How do you hold on to a surface that is greasy in the middle and charged around the edge? Our target, a CBS domain-containing protein from Halobacteria, poses that problem. Its helices present leucines, a valine, a methionine and a tyrosine, with arginines close by. A binder has to cover the nonpolar groups while leaving each charge with water or a suitable partner.

Here is the target: MFVREIMTTDVVTINADATLREGVGLMLREGIGSLVVTSDGVPAGIVTHGDVLRATYATRRPLAQLAVRKAASGDLVTVAPDATVGSAVSEMTSHDVAHLPVVDDFEVVGIVTTTDLVVYYPEIVSEAGEAGELRALWESR

And here is our starting minibinder, 67 residues long: MTIEEAYEIVRRQILRQYADNEEARKGHLNLLEVIANEEDPEDQRALFRIAFAYVKEGADYSLPPPQ

Predicted starting complex, target first:
């Protein structure tokens, strides 16, 4: 089974120079837990509910004074749409990431999450042999 | 809803969801206290909504809990 068959294609993006207040507003308005961060139109990172909360905890600064880039992880890990779900699980667990943007030719075409895999595709995760590690990552987020 | 109501709702969810994980429970409660001390009331309300959604995502699964 390929990543494109299970990925979420309704991906919302935000510029790295936008404020966290803008990012939080977008998450709440769209009802989503993550945004793909772009810099000069190119995927550069991801910011999640958890990232917002951690940035608040670490900085104690107002959301309007923090750029999305400050909250986003610096190591963007991605997967191709024709990659297998097993290799996507391996990327998530080896890089300790719960959200994996799907990129084709420098364009974000989707996103895969640990929640999606654990909740909706547990048999595929079990076949990859990393189900316990993926579940632990899912629960830590 | 009021700030006090939002605080209690999120706190109860943290206690319930992380009942068997002391480190996660403590970390989330500490974060909740940081949010409670946020001086900007609009930011404070938004952060409580983010916190509720974040904790709810972890609790709103149909899968059984880890063994």
């Amino acid at each position: 089974m390929f990543v494109r068959e299970i990925m979420t294609t309704d991906v919302v993006t935000i510029n790295a120079d936008a404020t966290l207040r803008e990012g939080v507003g977008l998450m709440l308005r769209e009802g989503i837990g993550s945004l793909v961060v772009t810099s000069d139109g190119v995927p550069a990172g991801i910011v999640t509910h958890g990232d917002v909360l951690r940035a608040t905890y670490a900085t104690r600064r107002p959301l309007a004074q923090l750029a999305v880039r400050k909250a986003a992880s610096g190591d963007l890990v991605t997967v191709a749409p024709d990659a297998t779900v097993g290799s996507a699980v391996s990327e998530m667990t080896s890089h300790d990431v719960a959200h994996l943007p799907v990129v084709d030719d420098f364009e974000v075409v989707g996103i895969v999450t640990t929640t999606d895999l654990v909740v909706y595709y547990p048999e595929i995760v079990s076949e990859a042999g990393e189900a316990g590690e993926l579940r632990a990552l899912w629960e830590s987020r | 809803m009021t700030i006090e109501e939002a605080y209690e709702i999120v706190r109860r969810q943290i206690l319930r969801q992380y009942a068997d994980n002391e480190e996660a429970r403590k970390g989330h409660l500490n974060l909740l206290e940081v949010i409670a001390n946020e001086e900007d009331p609009e930011d404070q309300r938004a952060l409580f909504r983010i916190a509720f959604a974040y904790v709810k995502e972890g609790a709103d699964y149909s899968l059984p809990p880890p063994q």

Every structure I describe is computed, and every change in binding is a prediction rather than a measurement. We compare each variant with the working design, the best one so far. Mutations are always in the binder.

## Variant 1: I35K, A46W, Y61V

With I35K, A46W and Y61V together, the predicted interaction suffers greatly. Beforehand, binder I35 only grazes target L53, and binder A46 grazes target V24 and L28. The binder's loop residue Y61 does more, hydrogen bonding to target T115 and W138 and resting against both, as well as V119. Valine cannot make those side-chain bonds, but the variant has no reliable placement, and we cannot separate the three mutations.

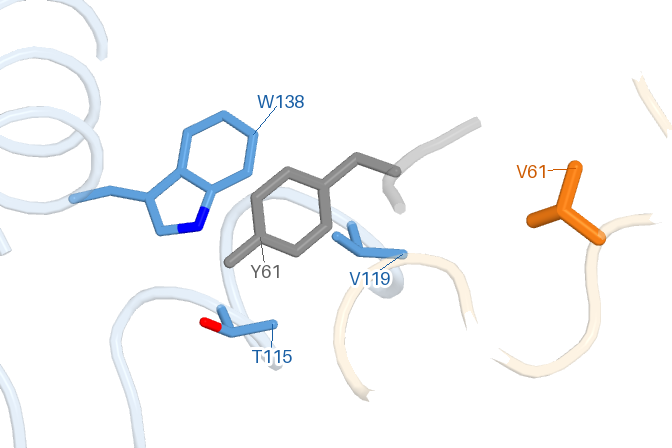
Y61V, laid onto the earlier pose, with the old side chain gray, the new one orange, and target T115, V119 and W138 blue. Only one of the repeated predictions is pictured each time, with dashes for its possible hydrogen bonds; the text follows the consensus of the predictions, so the two can differ.

## Variant 2: I50V

The sequence containing I50V is predicted to bind far more loosely. From the binder's third helix, I50 nestles among target V24, M27, L28, H49 and L53. Valine is just one carbon smaller, yet no convincing complex emerges. I infer that this largely nonpolar patch needs a close fit.

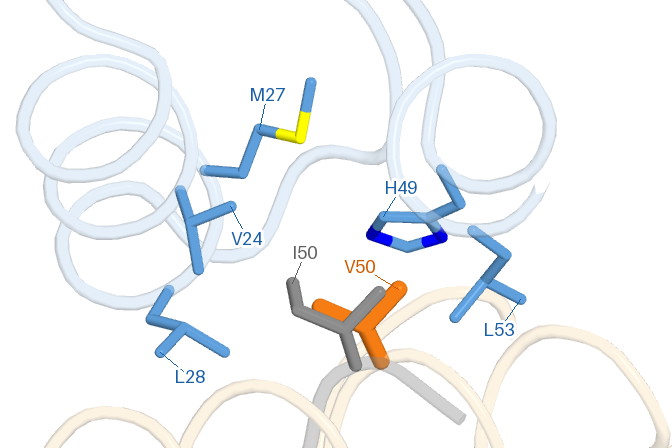
I50V among target V24, M27, L28, H49 and L53.

## Variant 3: L31F

L31F makes computed binding much weaker. Leucine, on the binder's second helix, lies against target L53 and Y57. Phenylalanine is also hydrophobic, but its broad, rigid ring may not fit the same space. Its own contacts remain uncertain.

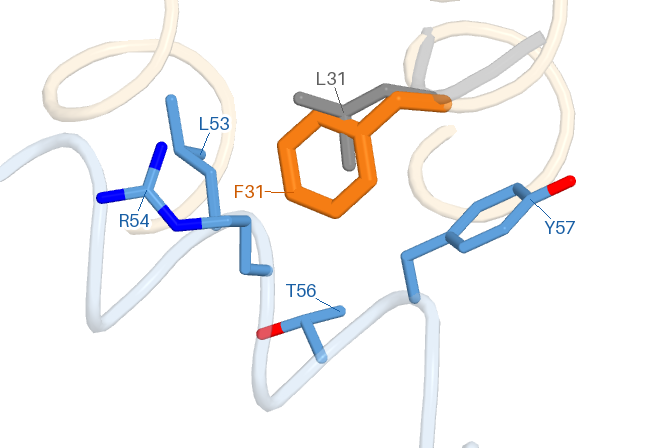
L31F, overlaid on the earlier pose, with target L53, R54, T56 and Y57.

## Variant 4: L47Y

The modelled interaction between the target and the L47Y variant suffers badly. Binder L47, in the third helix, touches target T56 and L63. Tyrosine brings extra bulk and a hydroxyl, and the binder no longer settles into a clear position, perhaps because of crowding.

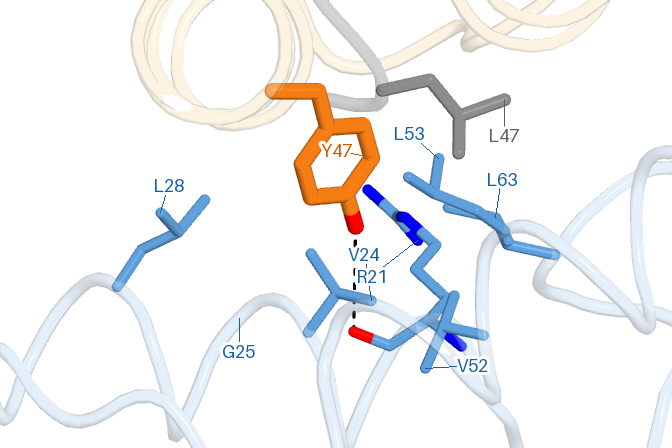
L47Y with surrounding target residues, including V24, V52, L53 and L63.

## Variant 5: V34E

The sequence carrying V34E is expected to bind much more loosely. This second-helix valine sits against target Y57 and R60. You might imagine glutamate pairing with that arginine, but we have no dependable structure showing it. Compact nonpolar contact may be worth more here than an opposite charge.

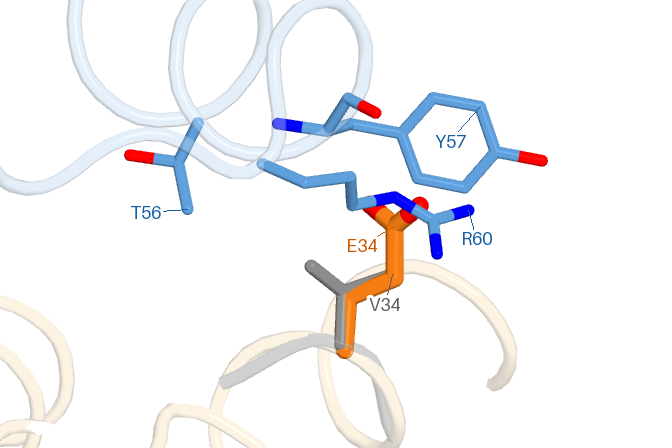
V34E, placed on the earlier pose, with target T56, Y57 and R60.

## Variant 6: L47I

L47I makes predicted binding far weaker. Isoleucine matches leucine in size but branches nearer the backbone, and we can no longer trust the contacts with target T56 and L63. Taken with the tyrosine result, this suggests that leucine's particular shape matters.

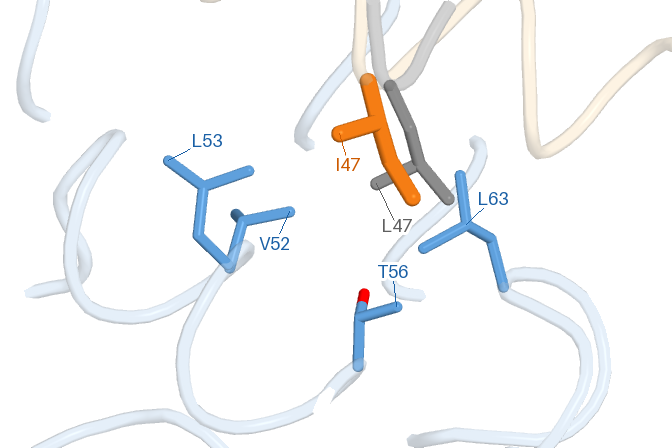
L47I, overlaid on the earlier pose, with target V52, L53, T56 and L63.

## Variant 7: Y54F

With Y54F, the computed interaction suffers severely. Binder Y54, on the third helix, contacts target H49, G50, L53 and R141, and hydrogen bonds to the R141 backbone. Phenylalanine keeps the ring and drops the hydroxyl. That group apparently matters in this design, though without a credible complex we cannot say that this particular bond is the reason.

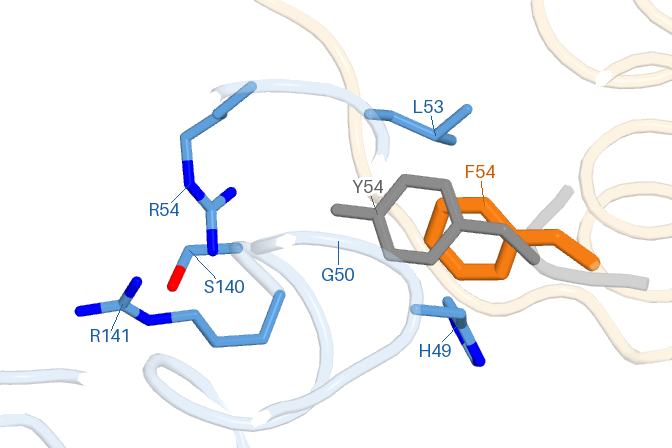
Y54F beside target H49, G50, L53 and R141.

## Variant 8: L31R

The sequence containing L31R is predicted to hold the target far more loosely. A long, charged side chain replaces the leucine against target L53 and Y57, leaving the binding geometry unresolved. Since phenylalanine also fares poorly, the position seems to need both moderate size and nonpolar character.

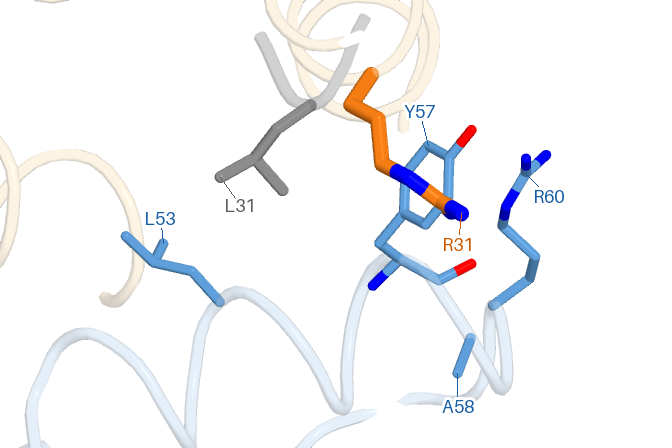
L31R, laid onto the earlier pose, with target L53, Y57, A58 and R60.

## Variant 9: D43S

D43S makes modelled binding much weaker. Binder D43, early in the third helix, forms a salt bridge with target R21, touches target L63 and hydrogen bonds to its backbone. Serine is shorter and neutral. We cannot place this variant reliably, but losing the charge pair is a plausible cause.

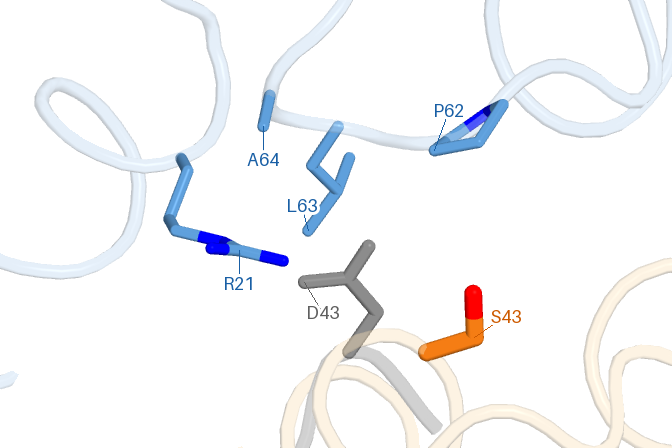
D43S, placed on the earlier pose, with target R21, P62, L63 and A64.

## Variant 10: L31D, I50L, Y61S

The predicted interaction suffers heavily with L31D, I50L and Y61S. Aspartate puts charge where leucine meets target L53 and Y57, leucine reshapes the side chain facing target V24 and L28, and serine removes the ring lying on target V119 and W138. Any of these could contribute, and no clear structure emerges. The starting sequence remains our working design.

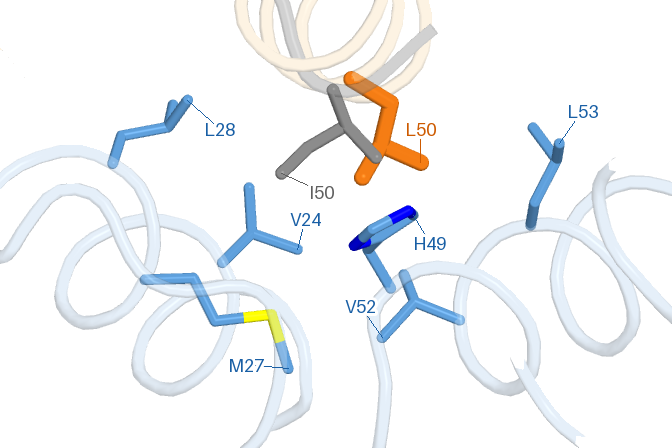
I50L among target V24, M27, L28, H49, V52 and L53.

## Variant 11: A59G

The sequence containing A59G is predicted to bind more tightly. Alanine, in the loop after the binder's third helix, has no lasting target contact. Glycine makes a backbone-to-backbone hydrogen bond with target R141, possibly because it can adopt angles that alanine disfavors.

The binder also shifts: its P64 now meets target Y57, while its Y54 gives up the bond to R141. So that tyrosine bond is dispensable, at least in this arrangement. We carry A59G forward.

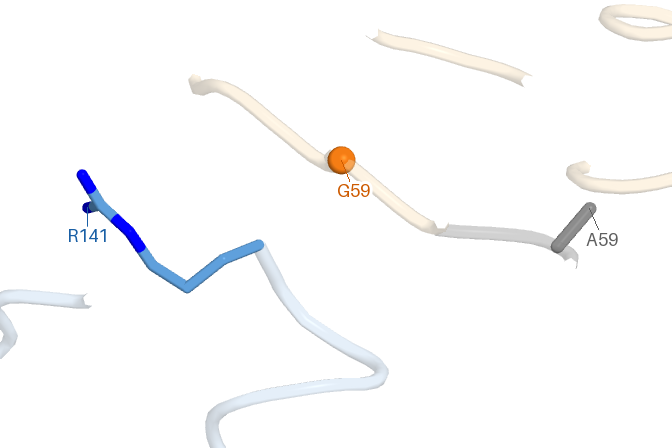
A59G and target R141, with the old binder laid onto the new pose.

## Variant 12: D43L

D43L makes expected binding far weaker. The working design's aspartate still pairs with target R21 and touches target L63. Leucine might suit that nonpolar neighbor, but it cannot form a salt bridge, and the complex becomes uncertain. As with serine, the missing charge is my suspect.

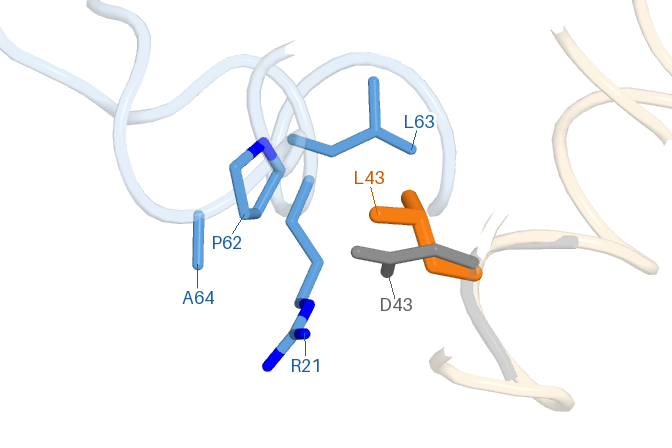
D43L, overlaid on the earlier pose, with target R21, P62, L63 and A64.

## Variant 13: E57Y

The computed interaction benefits from E57Y. In the working design, this third-helix glutamate only brushes target H49 and W138, and tyrosine likewise only brushes target W138 and R141. Those contacts explain little.

However, the pose moves. Binder D60 now rests against target T48 and hydrogen bonds to it and to the backbone of target G50, while binder P64 leaves target Y57. The gain may therefore be indirect. E57Y joins A59G in the working design.

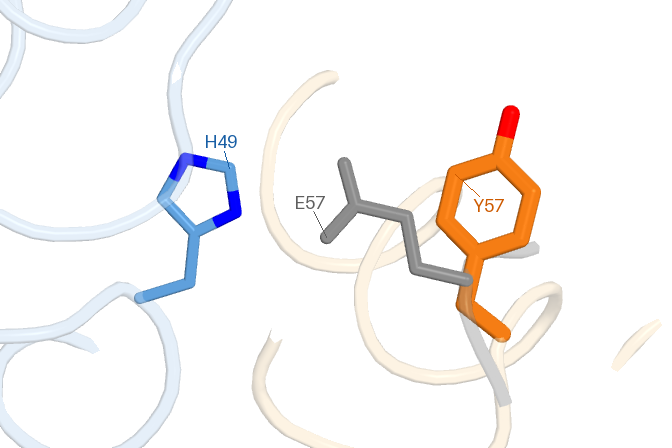
E57Y with target H49.

## Variant 14: D43H

The sequence carrying D43H is modelled as binding much more loosely. Histidine can hydrogen bond, but it offers target R21 no negative charge and brings a ring to where aspartate meets target L63. Its placement is doubtful, though the outcome again points to the salt bridge.

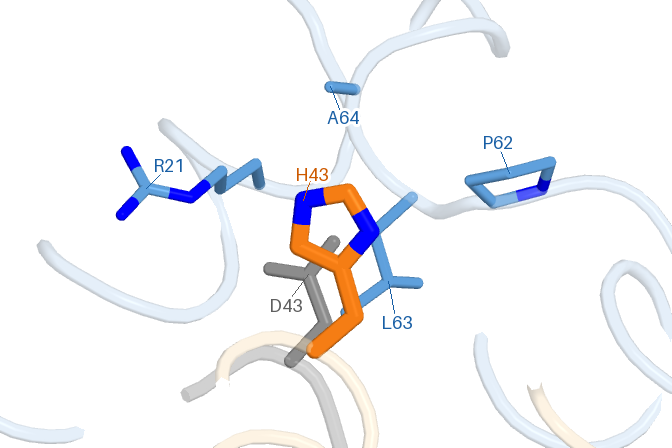
D43H beside target R21, P62, L63 and A64.

## Variant 15: D43L

D43L, now in the presence of E57Y, again makes predicted binding far weaker. The charge pair with target R21 is impossible, and no trustworthy arrangement replaces it. The contacts gained by binder D60 apparently cannot compensate.

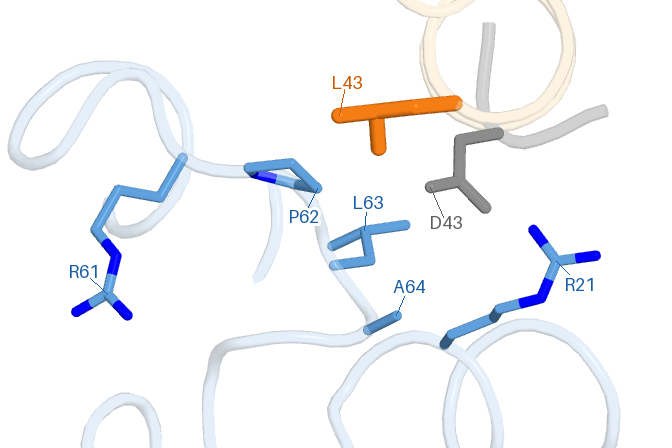
D43L beside target R21, R61, P62, L63 and A64.

## Variant 16: N37G, Y57E, P64F

With N37G, Y57E and P64F, the predicted interaction benefits. Binder position 37, in the second helix, has no steady contact before or after. Y57E restores the original glutamate, trading faint contacts with target W138 and R141 for faint ones with H49 and W138. In the binder's tail, P64 only skims target G31 and Y120, whereas F64 lies against target L53 and Y57.

As the pose shifts, binder I50 exchanges target V52 for M27, binder L63 meets target R54, and the backbone of binder P65 hydrogen bonds to target Y57. Binder D60 loses its hold on target T48. Covering nonpolar surface with phenylalanine is an attractive explanation, but no variant isolates it. All three mutations go forward.

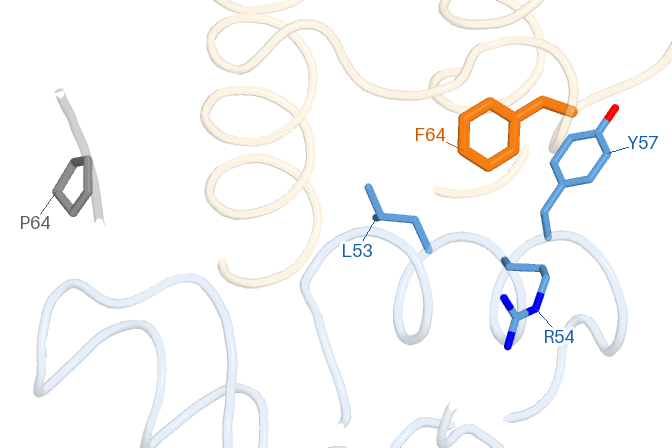
P64F with target L53, R54 and Y57, the old binder laid onto the new pose.

## Variant 17: Y54L

The sequence containing Y54L is predicted to bind more loosely. Tyrosine spans target H49, G50 and L53, while leucine reaches only L53. Binder I50 also trades target M27 for V52, and binder Q67 loses a hydrogen bond to target R60. Together with Y54F, this suggests that the whole tyrosine, hydroxyl included, suits the site. We keep Y54.

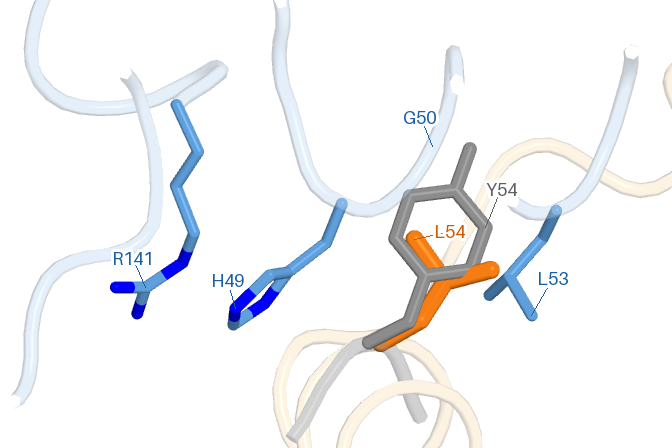
Y54L beside target H49, G50, L53 and R141.

## What the target wants

The best design overall is variant 16, predicted to bind far better than the start, with a confidently modelled interface. Its net mutations are N37G, A59G and P64F.

Here is its sequence: MTIEEAYEIVRRQILRQYADNEEARKGHLNLLEVIAGEEDPEDQRALFRIAFAYVKEGGDYSLFPPQ

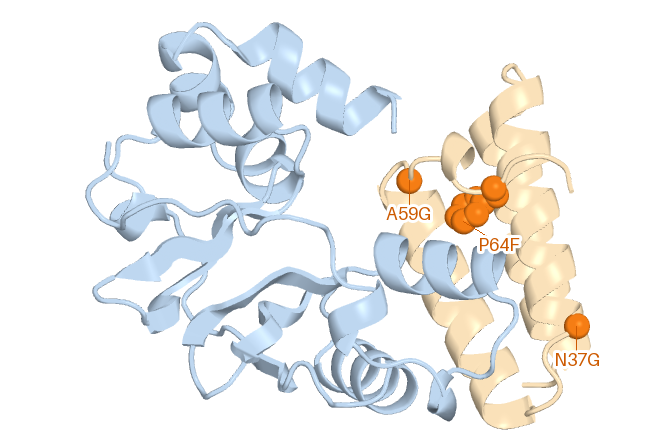
The final complex, with the target pale blue, the binder pale orange, and side chains that differ from the start as orange spheres.

The predictions favor a closely fitted nonpolar center. On the binder, that means leucine at 31 against target L53 and Y57, valine at 34 against target T56, Y57 and R60, leucine at 47 against target L63, and isoleucine at 50 among target V24, M27, L28, H49 and L53.

Around that center, they favor tyrosine at binder position 54 and aspartate at 43, which joins binder D40 in pairing with target R21. In the binder's tail, they favor glycine at 59 and, with less certain credit, phenylalanine at 64.

They argue against removing the charge at binder position 43, adding charge at 31 or 34, placing aromatic rings at 31 or 47, or trimming the tyrosine at 54. And be wary of calling a mutation conservative here: even I50V and L47I carry large predicted costs.